# Reshaping a nanobody against a Streptomyces acetyltransferase

A tyrosine stands just past the end of a helix on the target, a Streptomyces acetyltransferase, offering a ring to pack against and a hydroxyl to hydrogen-bond with. Around it lie hydrophobic side chains bordered by charged ones.

Target sequence: MEVRVGYPKIRRITAGDTLRILCGDEALTHRVSAVKEYDSFTALLDAEDPAAIGGMDMTRDELVAAIREIYPPEKEALGVFALHLAPTRAVG

The binder is a nanobody of 113 residues, starting from this sequence: QVQLQESGGGLVQPGGSLRLSCAASGTSSNLKAMGWYRQAPGKERELVASILGGFFADYAESVEGRFTISRDNVKNTLYLQMNSLKPEDTAMYYCRDFIRGSWGQGTQVTVSS

The predicted pose of the binder on its target:
Amino acid sequence: MEVRVGYPKIRRITAGDTLRILCGDEALTHRVSAVKEYDSFTALLDAEDPAAIGGMDMTRDELVAAIREIYPPEKEALGVFALHLAPTRAVG
Amino acid sequence: QVQLQESGGGLVQPGGSLRLSCAASGTSSNLKAMGWYRQAPGKERELVASILGGFFADYAESVEGRFTISRDNVKNTLYLQMNSLKPEDTAMYYCRDFIRGSWGQGTQVTVSS
């Protein structure tokens, strides 16, 4: 799962679209299986599995602190999106 | 407390590439939540790339597709690969540990012909 804010290009993403996601120095192609919009990161974290964002080695408090550094309130106000992804090979 | 040291900056022509490194040392070796910021003269410091957990990476719109953040937990080092560099990428680049609030000293990147 990828988390984004509602920039115009993010708001155009729909289920069935393909995205290239950078993992290290590789770009991997993923299919969007679902797009879910939330009013806040707190709402997203209450609805989604936090481990899908931060992995198993981050506490909720650490994850919230990192999110606040990455996304200040003005970016959060754009809308918060959870992009559920599948590898294109697995969808294929 | 974690200590951060950036390196890899320099002078490069437009269209060139640089790889920045941020070596971490201190009581905790985990790089759980890290970011690269930059500050151009007369401008506010801005977040350009961040990594959260193992696979979450986010980029400023101005650098998306050109910059790649990564980490090596064995070497305890954060990286920023910068490709297709432009004059507007000229800035002092800083790494930050989001959990501990630590900053590095910065490394200068200058993109000029």

Numbering is sequential along each chain and follows no antibody scheme. Every structure here is predicted, and every binding outcome is computed rather than measured.

At the start, the binder's Phe56 and Asp58, both in CDR2, meet that tyrosine, target Tyr71. In CDR3, Phe98 lies on the target helix bearing Ala66, Glu69 and Ile70, while Arg96 pairs with Glu69. Lys32 of CDR1 reaches target Glu62. Each mutant is built on the best design so far, called the parent, and compared with it.

## 1. G53D/D58L/F98L

The predicted verdict on G53D/D58L/F98L is an equivalent binder. Binder Leu58 gives up the aspartate's salt bridge to target Arg4 and hydrogen bond to Tyr71, instead packing against Val3, Phe41 and Tyr71. In a shifted pose, binder Asp53 bonds to the target backbone but sits near the like-charged Asp57, and binder Leu98 retains only target Ile70. Gains and losses may cancel, and the parent stays.

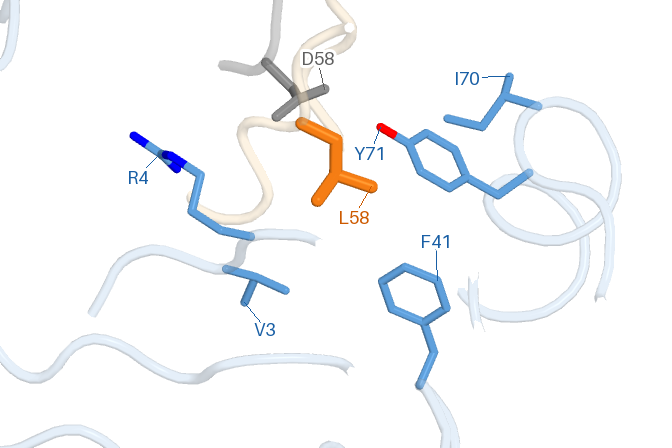
D58L beside target Val3, Arg4, Phe41 and Tyr71, with the old side chain gray, the new one orange and target residues blue. Only one of the repeated predictions is pictured each time, with dashes for its possible hydrogen bonds; the discussion ignores those that don't recur across predictions.

## 2. D58V/R96T

D58V/R96T appears to have no effect on predicted binding. The swaps remove salt bridges to target Arg4 and Glu69. As the binder repositions, its Val58 settles against target Val5, Phe41 and Tyr71, and its Arg19 pairs with target Asp25, which may compensate. Neither swap is kept.

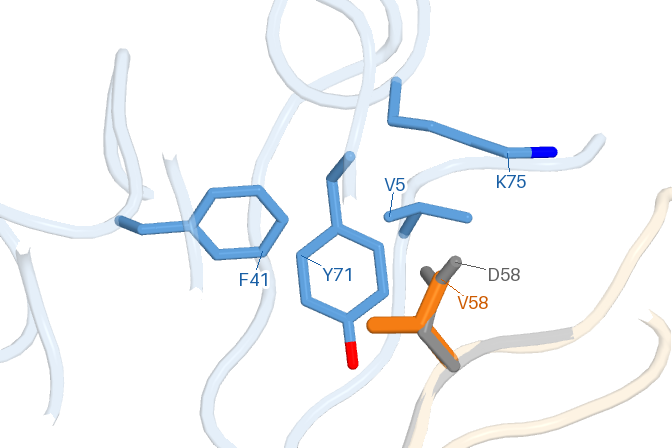
D58V among target Val5, Phe41, Tyr71 and Lys75, with the old binder laid onto the new pose.

## 3. F55I/D58N

As a result of F55I/D58N, computed affinity is neither gained nor lost. Binder Asn58 preserves the hydrogen bond to target Tyr71 without the salt bridge to Arg4. Binder Ile55 packs against target Ile53, whereas the phenylalanine only grazed Glu2. The parent stays, and its charge at position 58 looks replaceable in this setting.

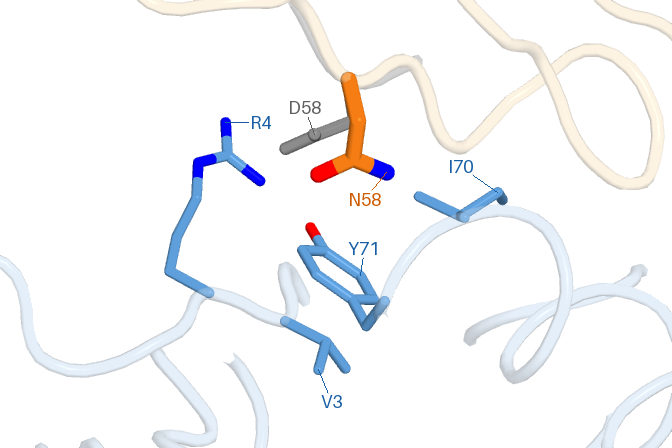
D58N with target Val3, Arg4, Ile70 and Tyr71.

## 4. K32Y/L52V/Y59F

Per the model, K32Y/L52V/Y59F probably lowers affinity. No reliable pose emerges, so only the old contacts offer clues. Tyrosine cannot reproduce the salt bridge from binder Lys32 to target Glu62, and valine shortens a binder side chain that already scarcely reaches target Leu63 and Ile67. No single swap can be blamed, and all are dropped.

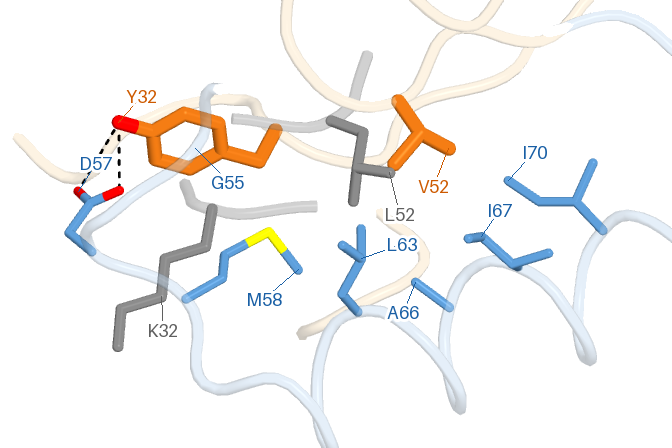
K32Y and L52V near target Asp57, Met58, Leu63 and Ile67.

## 5. A57T/Y59F/F98Y

Should A57T/Y59F/F98Y be adopted, the target is expected to be held about equally tightly. Binder Tyr98 covers target Ala66, Glu69 and Ile70 just as phenylalanine does, suggesting room for a hydroxyl. Binder positions 57 and 59 make little contact before or after. The parent is unchanged.

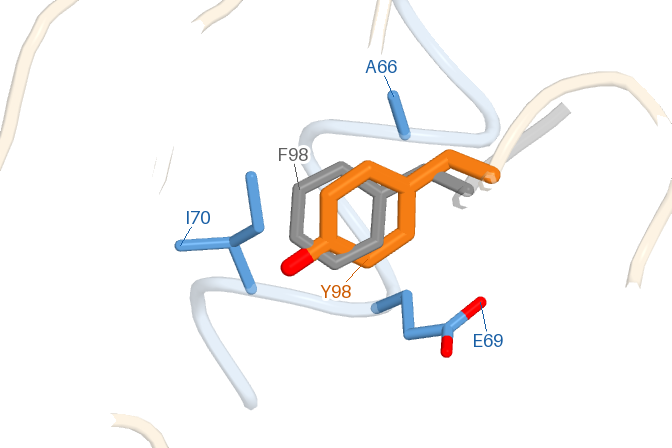
F98Y against target Ala66, Glu69 and Ile70.

## 6. A57W/F98K

In the predictions, A57W/F98K appears to compromise binding. The mutant cannot be placed with confidence and is set aside. Lysine removes the binder ring that covers target Ala66 and Ile70, while tryptophan adds considerable bulk where binder Ala57 skims target Glu2 and Arg4. Either could be responsible.

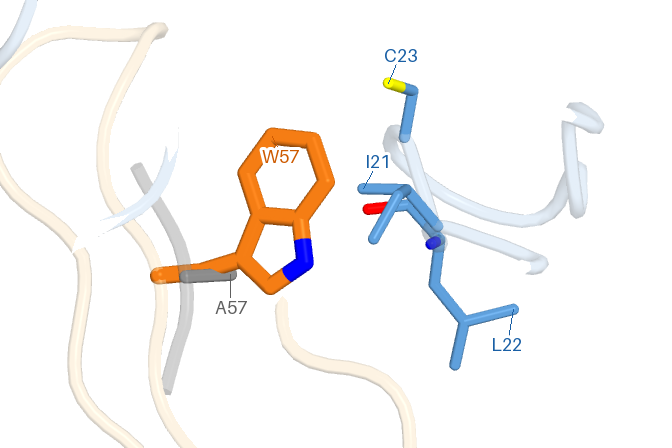
A57W near target Ile21, Leu22 and Cys23, with the mutant laid onto the parent's pose.

## 7. L52M/I99R

L52M/I99R comes out as an equivalent binder in the model. Binder Met52 turns glancing contacts into packing on target Leu63, Ala66 and Ile67, and also reaches Ile70. Binder Arg99 forms salt bridges with target Asp57 and Glu62, where isoleucine simply rested on Glu62. These richer contacts do not explain the flat result, and the parent stays.

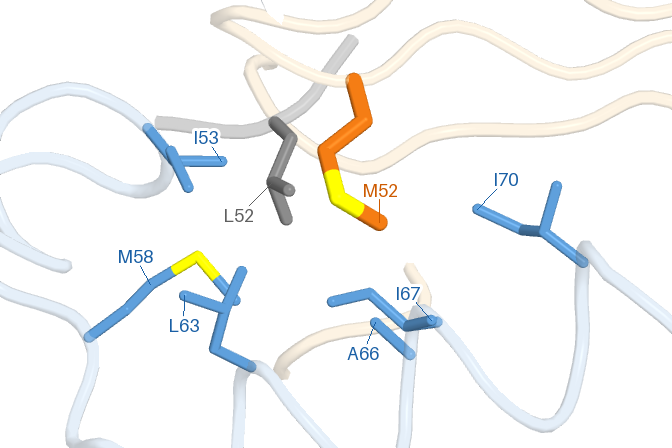
L52M among target Leu63, Ala66, Ile67 and Ile70.

## 8. G53N/F56M

G53N/F56M appears to improve predicted binding. Binder residue 56 leaves target Val3 and Tyr71 to lie along Arg4, while binder Asn53 only brushes target Ile53. The pose moves, bringing binder Phe55 onto target Val3 and letting binder Gly54 form a backbone-to-backbone hydrogen bond with that valine.

The benefit plausibly comes from this reseating of CDR2, though neither swap can take the credit alone. Both pass into the new parent.

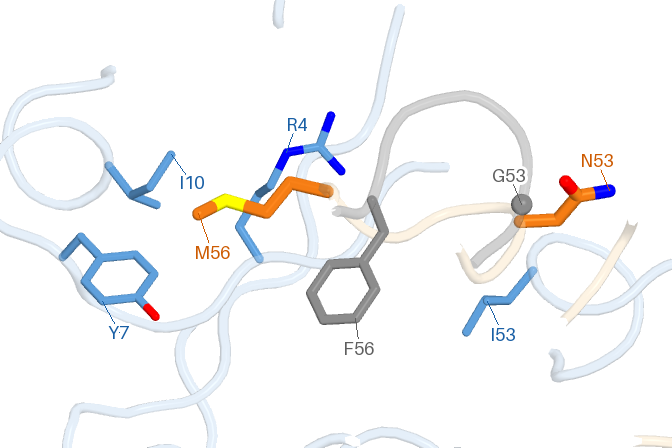
F56M and G53N with target Arg4, Tyr7, Ile10 and Ile53, the old binder laid onto the new pose.

## 9. M56F/A57I/G101L

With M56F/A57I/G101L, modelled affinity falls. The restored binder Phe56 packs against target Val3, Phe41 and Tyr71, but in the altered pose binder Phe55 loses Phe41, so the two binder rings may compete for one patch. Hydrogen bonds from binder Gly54 to target Val3 and from binder Tyr37 to target Glu69 also disappear. Binder Ile57 and Leu101 hardly touch the target. The parent is retained.

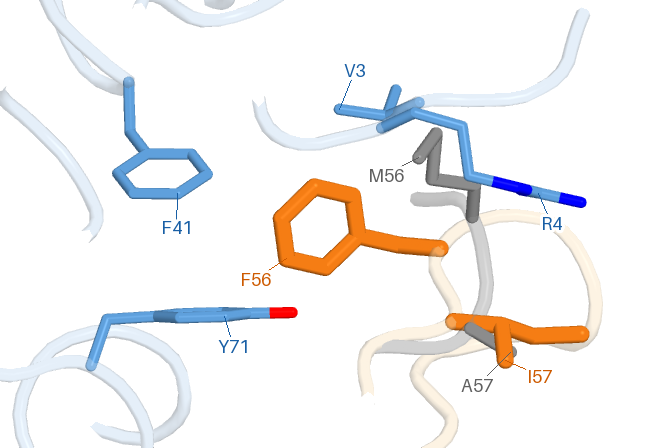
M56F and A57I with target Val3, Arg4, Phe41 and Tyr71, the old binder laid onto the new pose.

## 10. N30R/L52R/F98T

According to the model, N30R/L52R/F98T probably lowers affinity sharply. It yields no dependable pose and is discarded. In the parent, binder Leu52 nestles against target Met58, Leu63 and Ile70, nonpolar surroundings where arginine's charge would likely be costly to bury. Threonine also strips the binder's ring from the target helix. Binder Asn30 had only marginal contact to lose.

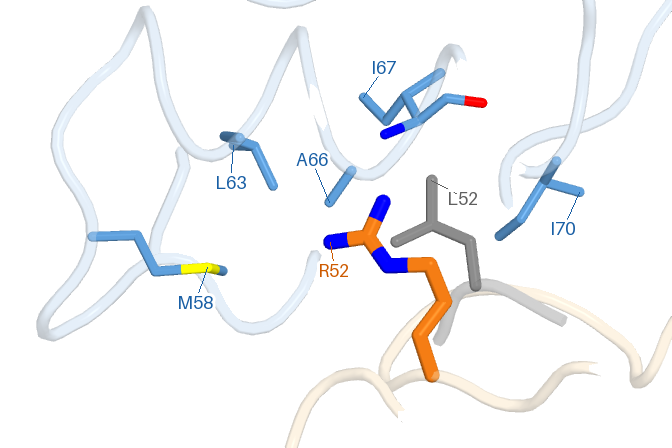
L52R among target Met58, Leu63, Ala66, Ile67 and Ile70.

## 11. F55M/R96H

Should F55M/R96H be adopted, the target is predicted to be held more weakly. The parent's Phe55 fills a hydrophobic cluster of target Val3, Phe41, Ile53, Ile67 and Tyr71. In the shifted mutant, methionine merely skims target Met1, Glu2 and Ala52, and the backbone bond to Val3 is gone. Binder His96 also forfeits the salt bridge to target Glu69. Both swaps may contribute, and neither is kept.

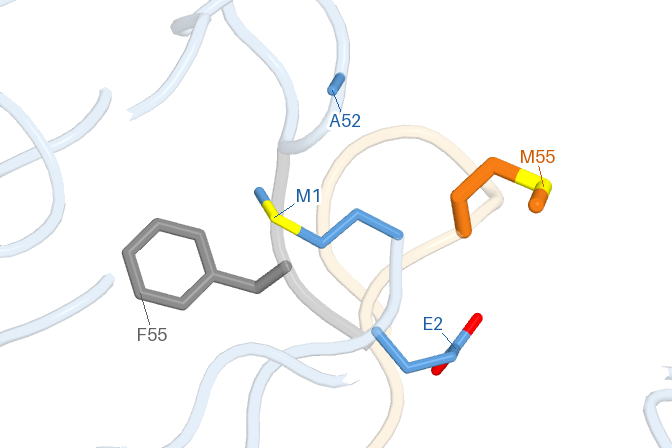
F55M near target Met1, Glu2 and Ala52, with the old binder laid onto the new pose.

## 12. S50M/F55L/F98I

In the calculations, S50M/F55L/F98I appears to compromise binding severely. Without a trustworthy pose, the cause is uncertain. The binder loses aromatic rings from both the hydrophobic cluster and the helix face, while its small Ser50, next to target Ile70, becomes a longer residue that may not fit. The parent stands.

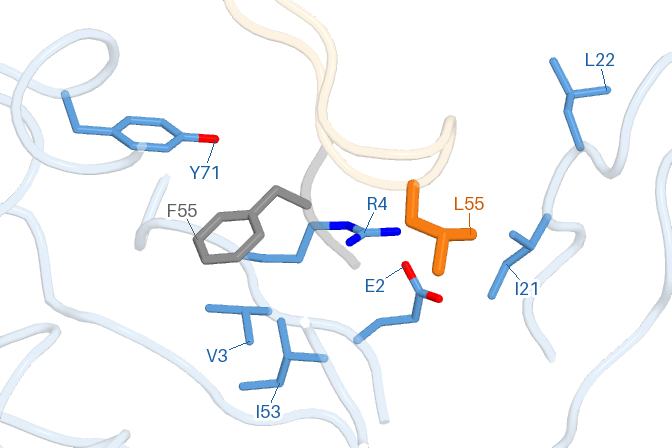
F55L with target Val3, Arg4, Leu22, Ile53 and Tyr71, the mutant laid onto the parent's pose.

## 13. L52I/F55I

The computed verdict on L52I/F55I is an impaired binder. No convincing pose is found, and the swaps are dropped. Isoleucine branches close to the backbone and may not reach as far into the target's cluster as binder Phe55 does. F55I was tolerated in mutant 3, but that parent's ring was scarcely engaged, so the cost of a swap probably depends on the pose it enters.

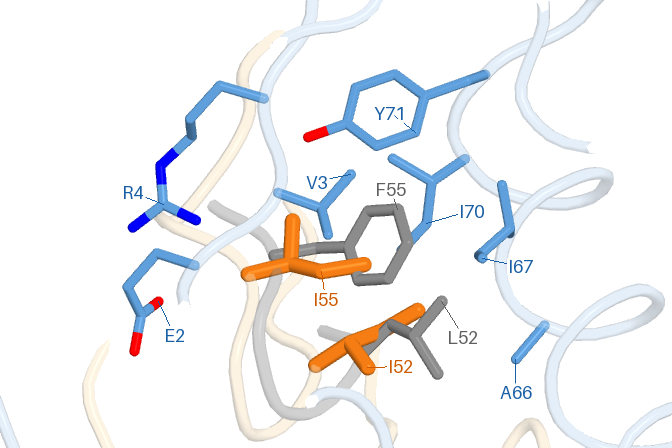
F55I and L52I with target Val3, Ala66, Ile67, Ile70 and Tyr71.

## 14. F55V/M56F/A57I

F55V/M56F/A57I appears to strengthen modelled binding. The pose shifts, and binder Phe56 takes over the cluster, contacting target Val3, Phe41, Ile53, Leu63 and Ile67. Binder Val55 and the previously unengaged Ile57 both form backbone hydrogen bonds with target Val3, replacing the bond from binder Gly54. Ile57 also lies against target Glu2 and Arg4, and binder Arg19 pairs with target Asp25.

Valine and isoleucine favor extended backbones, which may suit pairing with the target's first strand. Mutant 9 also carried M56F/A57I, but with Phe55 retained and G101L added. The contrast suggests, without proving it, that the cluster accommodates just one binder ring. This mutant becomes the parent.

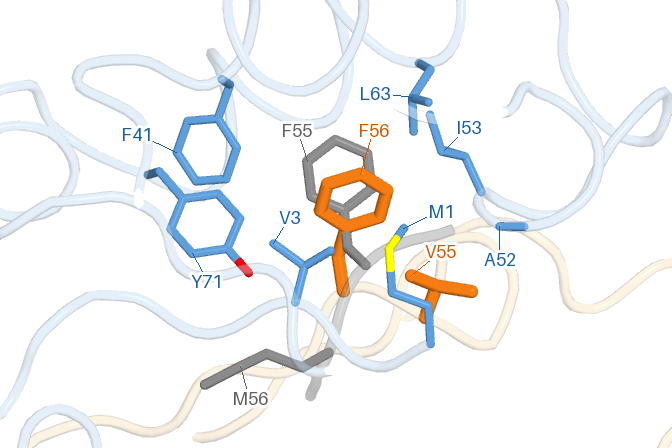
F55V and M56F with target Met1, Val3, Phe41, Ile53 and Leu63, the old binder laid onto the new pose.

## 15. L52I/V55I

After L52I/V55I, predicted affinity is essentially unchanged. Binder Ile52 trades target Leu63 for Met58 and Tyr71, and binder Ile55 preserves the backbone bond to target Val3. The same two isoleucines fared worse in mutant 13, perhaps because they removed the anchoring ring there, whereas binder Phe56 now supplies it. The parent stays.

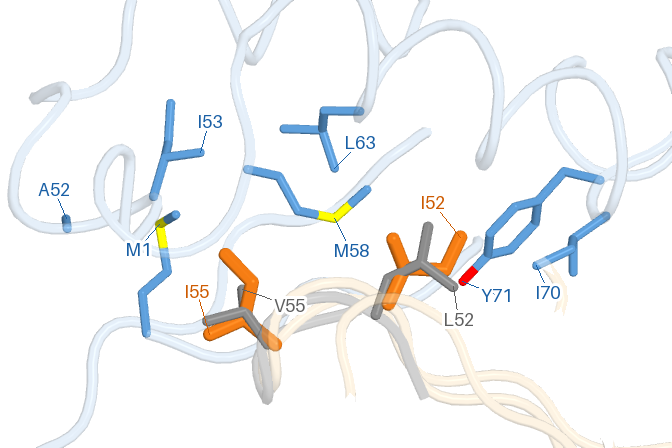
L52I and V55I with target Met1, Ile53, Met58, Leu63 and Tyr71.

## 16. F56S/D58W

Per the model, F56S/D58W probably reduces affinity greatly. Binder Ser56 abandons the cluster and hydrogen-bonds to target Glu2 as the pose moves. Binder Trp58 rests on target Ile70 and Tyr71 but sacrifices the aspartate's hydrogen bond to Tyr7 and salt bridge to Lys75. Emptying the cluster is a likely cost, though the lost polar links may matter too. Neither swap is kept.

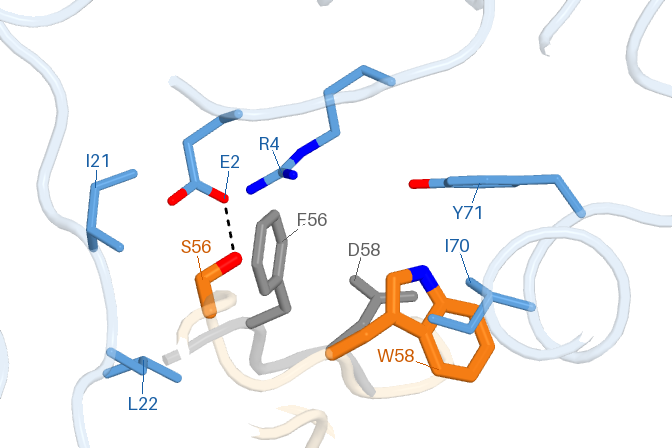
F56S and D58W with target Glu2, Arg4, Ile70 and Tyr71, the old binder laid onto the new pose.

## 17. K32P/G101L

If K32P/G101L is adopted, the target is expected to be held more tightly. Binder Pro32 stays against target Met58 while giving up the lysine's contacts with Asp57. Binder Leu101 packs against target Glu69, where glycine had no lasting contact.

Proline may stiffen CDR1, and leucine may help by covering more of the helix in this pose, which it hardly reached in mutant 9. Their shares cannot be separated, and both enter the new parent.

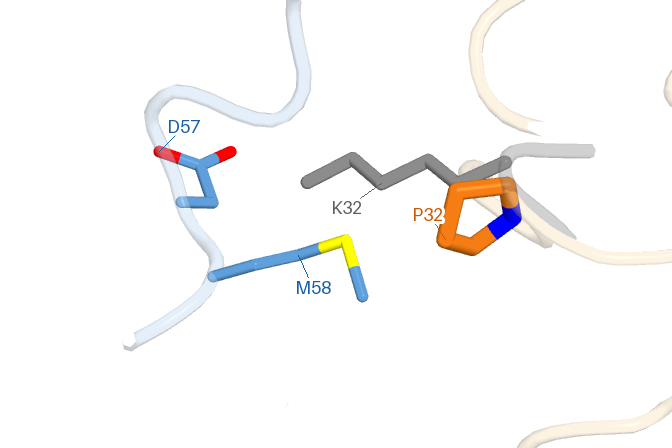
K32P beside target Asp57 and Met58.

## 18. A33N/L101F

In the predictions, A33N/L101F appears to weaken binding drastically. Binder Ala33 only grazed target Ala66, but asparagine moves onto target Met58 as binder Pro32 loses it. Binder Phe101 finds no stable contact, binder Phe98 lets go of target Glu69, and binder Asp58 loses its bond to target Tyr7. The larger side chains may unsettle their neighbors more than new contacts from binder Leu47 and Asn53 can repay. The parent is retained.

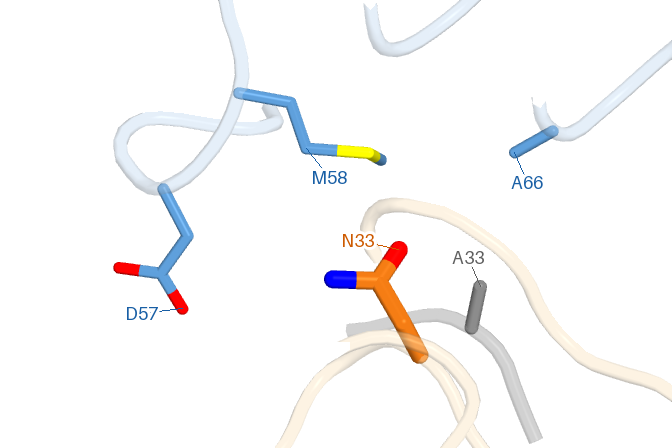
A33N with target Asp57, Met58 and Ala66.

## The resulting design and what the target wants

The best design is mutant 17, predicted to bind far better than the start. It carries K32P/G53N/F55V/A57I/G101L, with position 56 back at phenylalanine.

Final sequence: QVQLQESGGGLVQPGGSLRLSCAASGTSSNLPAMGWYRQAPGKERELVASILNGVFIDYAESVEGRFTISRDNVKNTLYLQMNSLKPEDTAMYYCRDFIRLSWGQGTQVTVSS

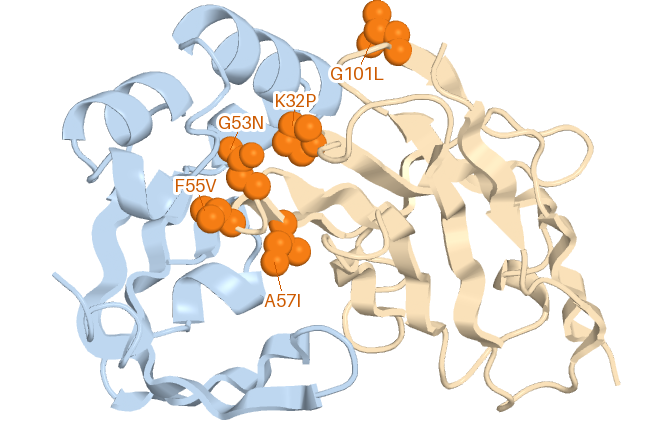
The whole final complex, with the target pale blue, the binder pale orange and side chains that differ from the start as orange spheres.

Its confidently modelled interface centers on CDR2. The predictions favor a single aromatic anchor, binder Phe56, among target Val3, Phe41, Leu44, Ile53, Ile67 and Tyr71. They favor β-branched neighbors at binder positions 55 and 57, whose backbones pair with target Val3, and an aliphatic residue at binder position 52 against the helix.

Around this core, the favored binder places Pro32 on target Met58 and bonds Asn53 to the backbone of target Ile53. It keeps a ring at position 98 over target Glu69 and Ile70, with Leu101 alongside. Complementary charges line the rim: binder Asp58, Arg96, Arg19 and Glu64 pair with target Lys75, Glu69, Asp25 and Arg4 respectively, although the first two binder charges were replaceable in the starting design.

Because the swaps come in groups, the cautions are inferences. The predictions disfavor leaving the cluster without a ring or setting two rings to compete for it. They also disfavor designs with a charge at binder position 52, lysine or threonine at 98, or extra bulk at 33 and 101 together.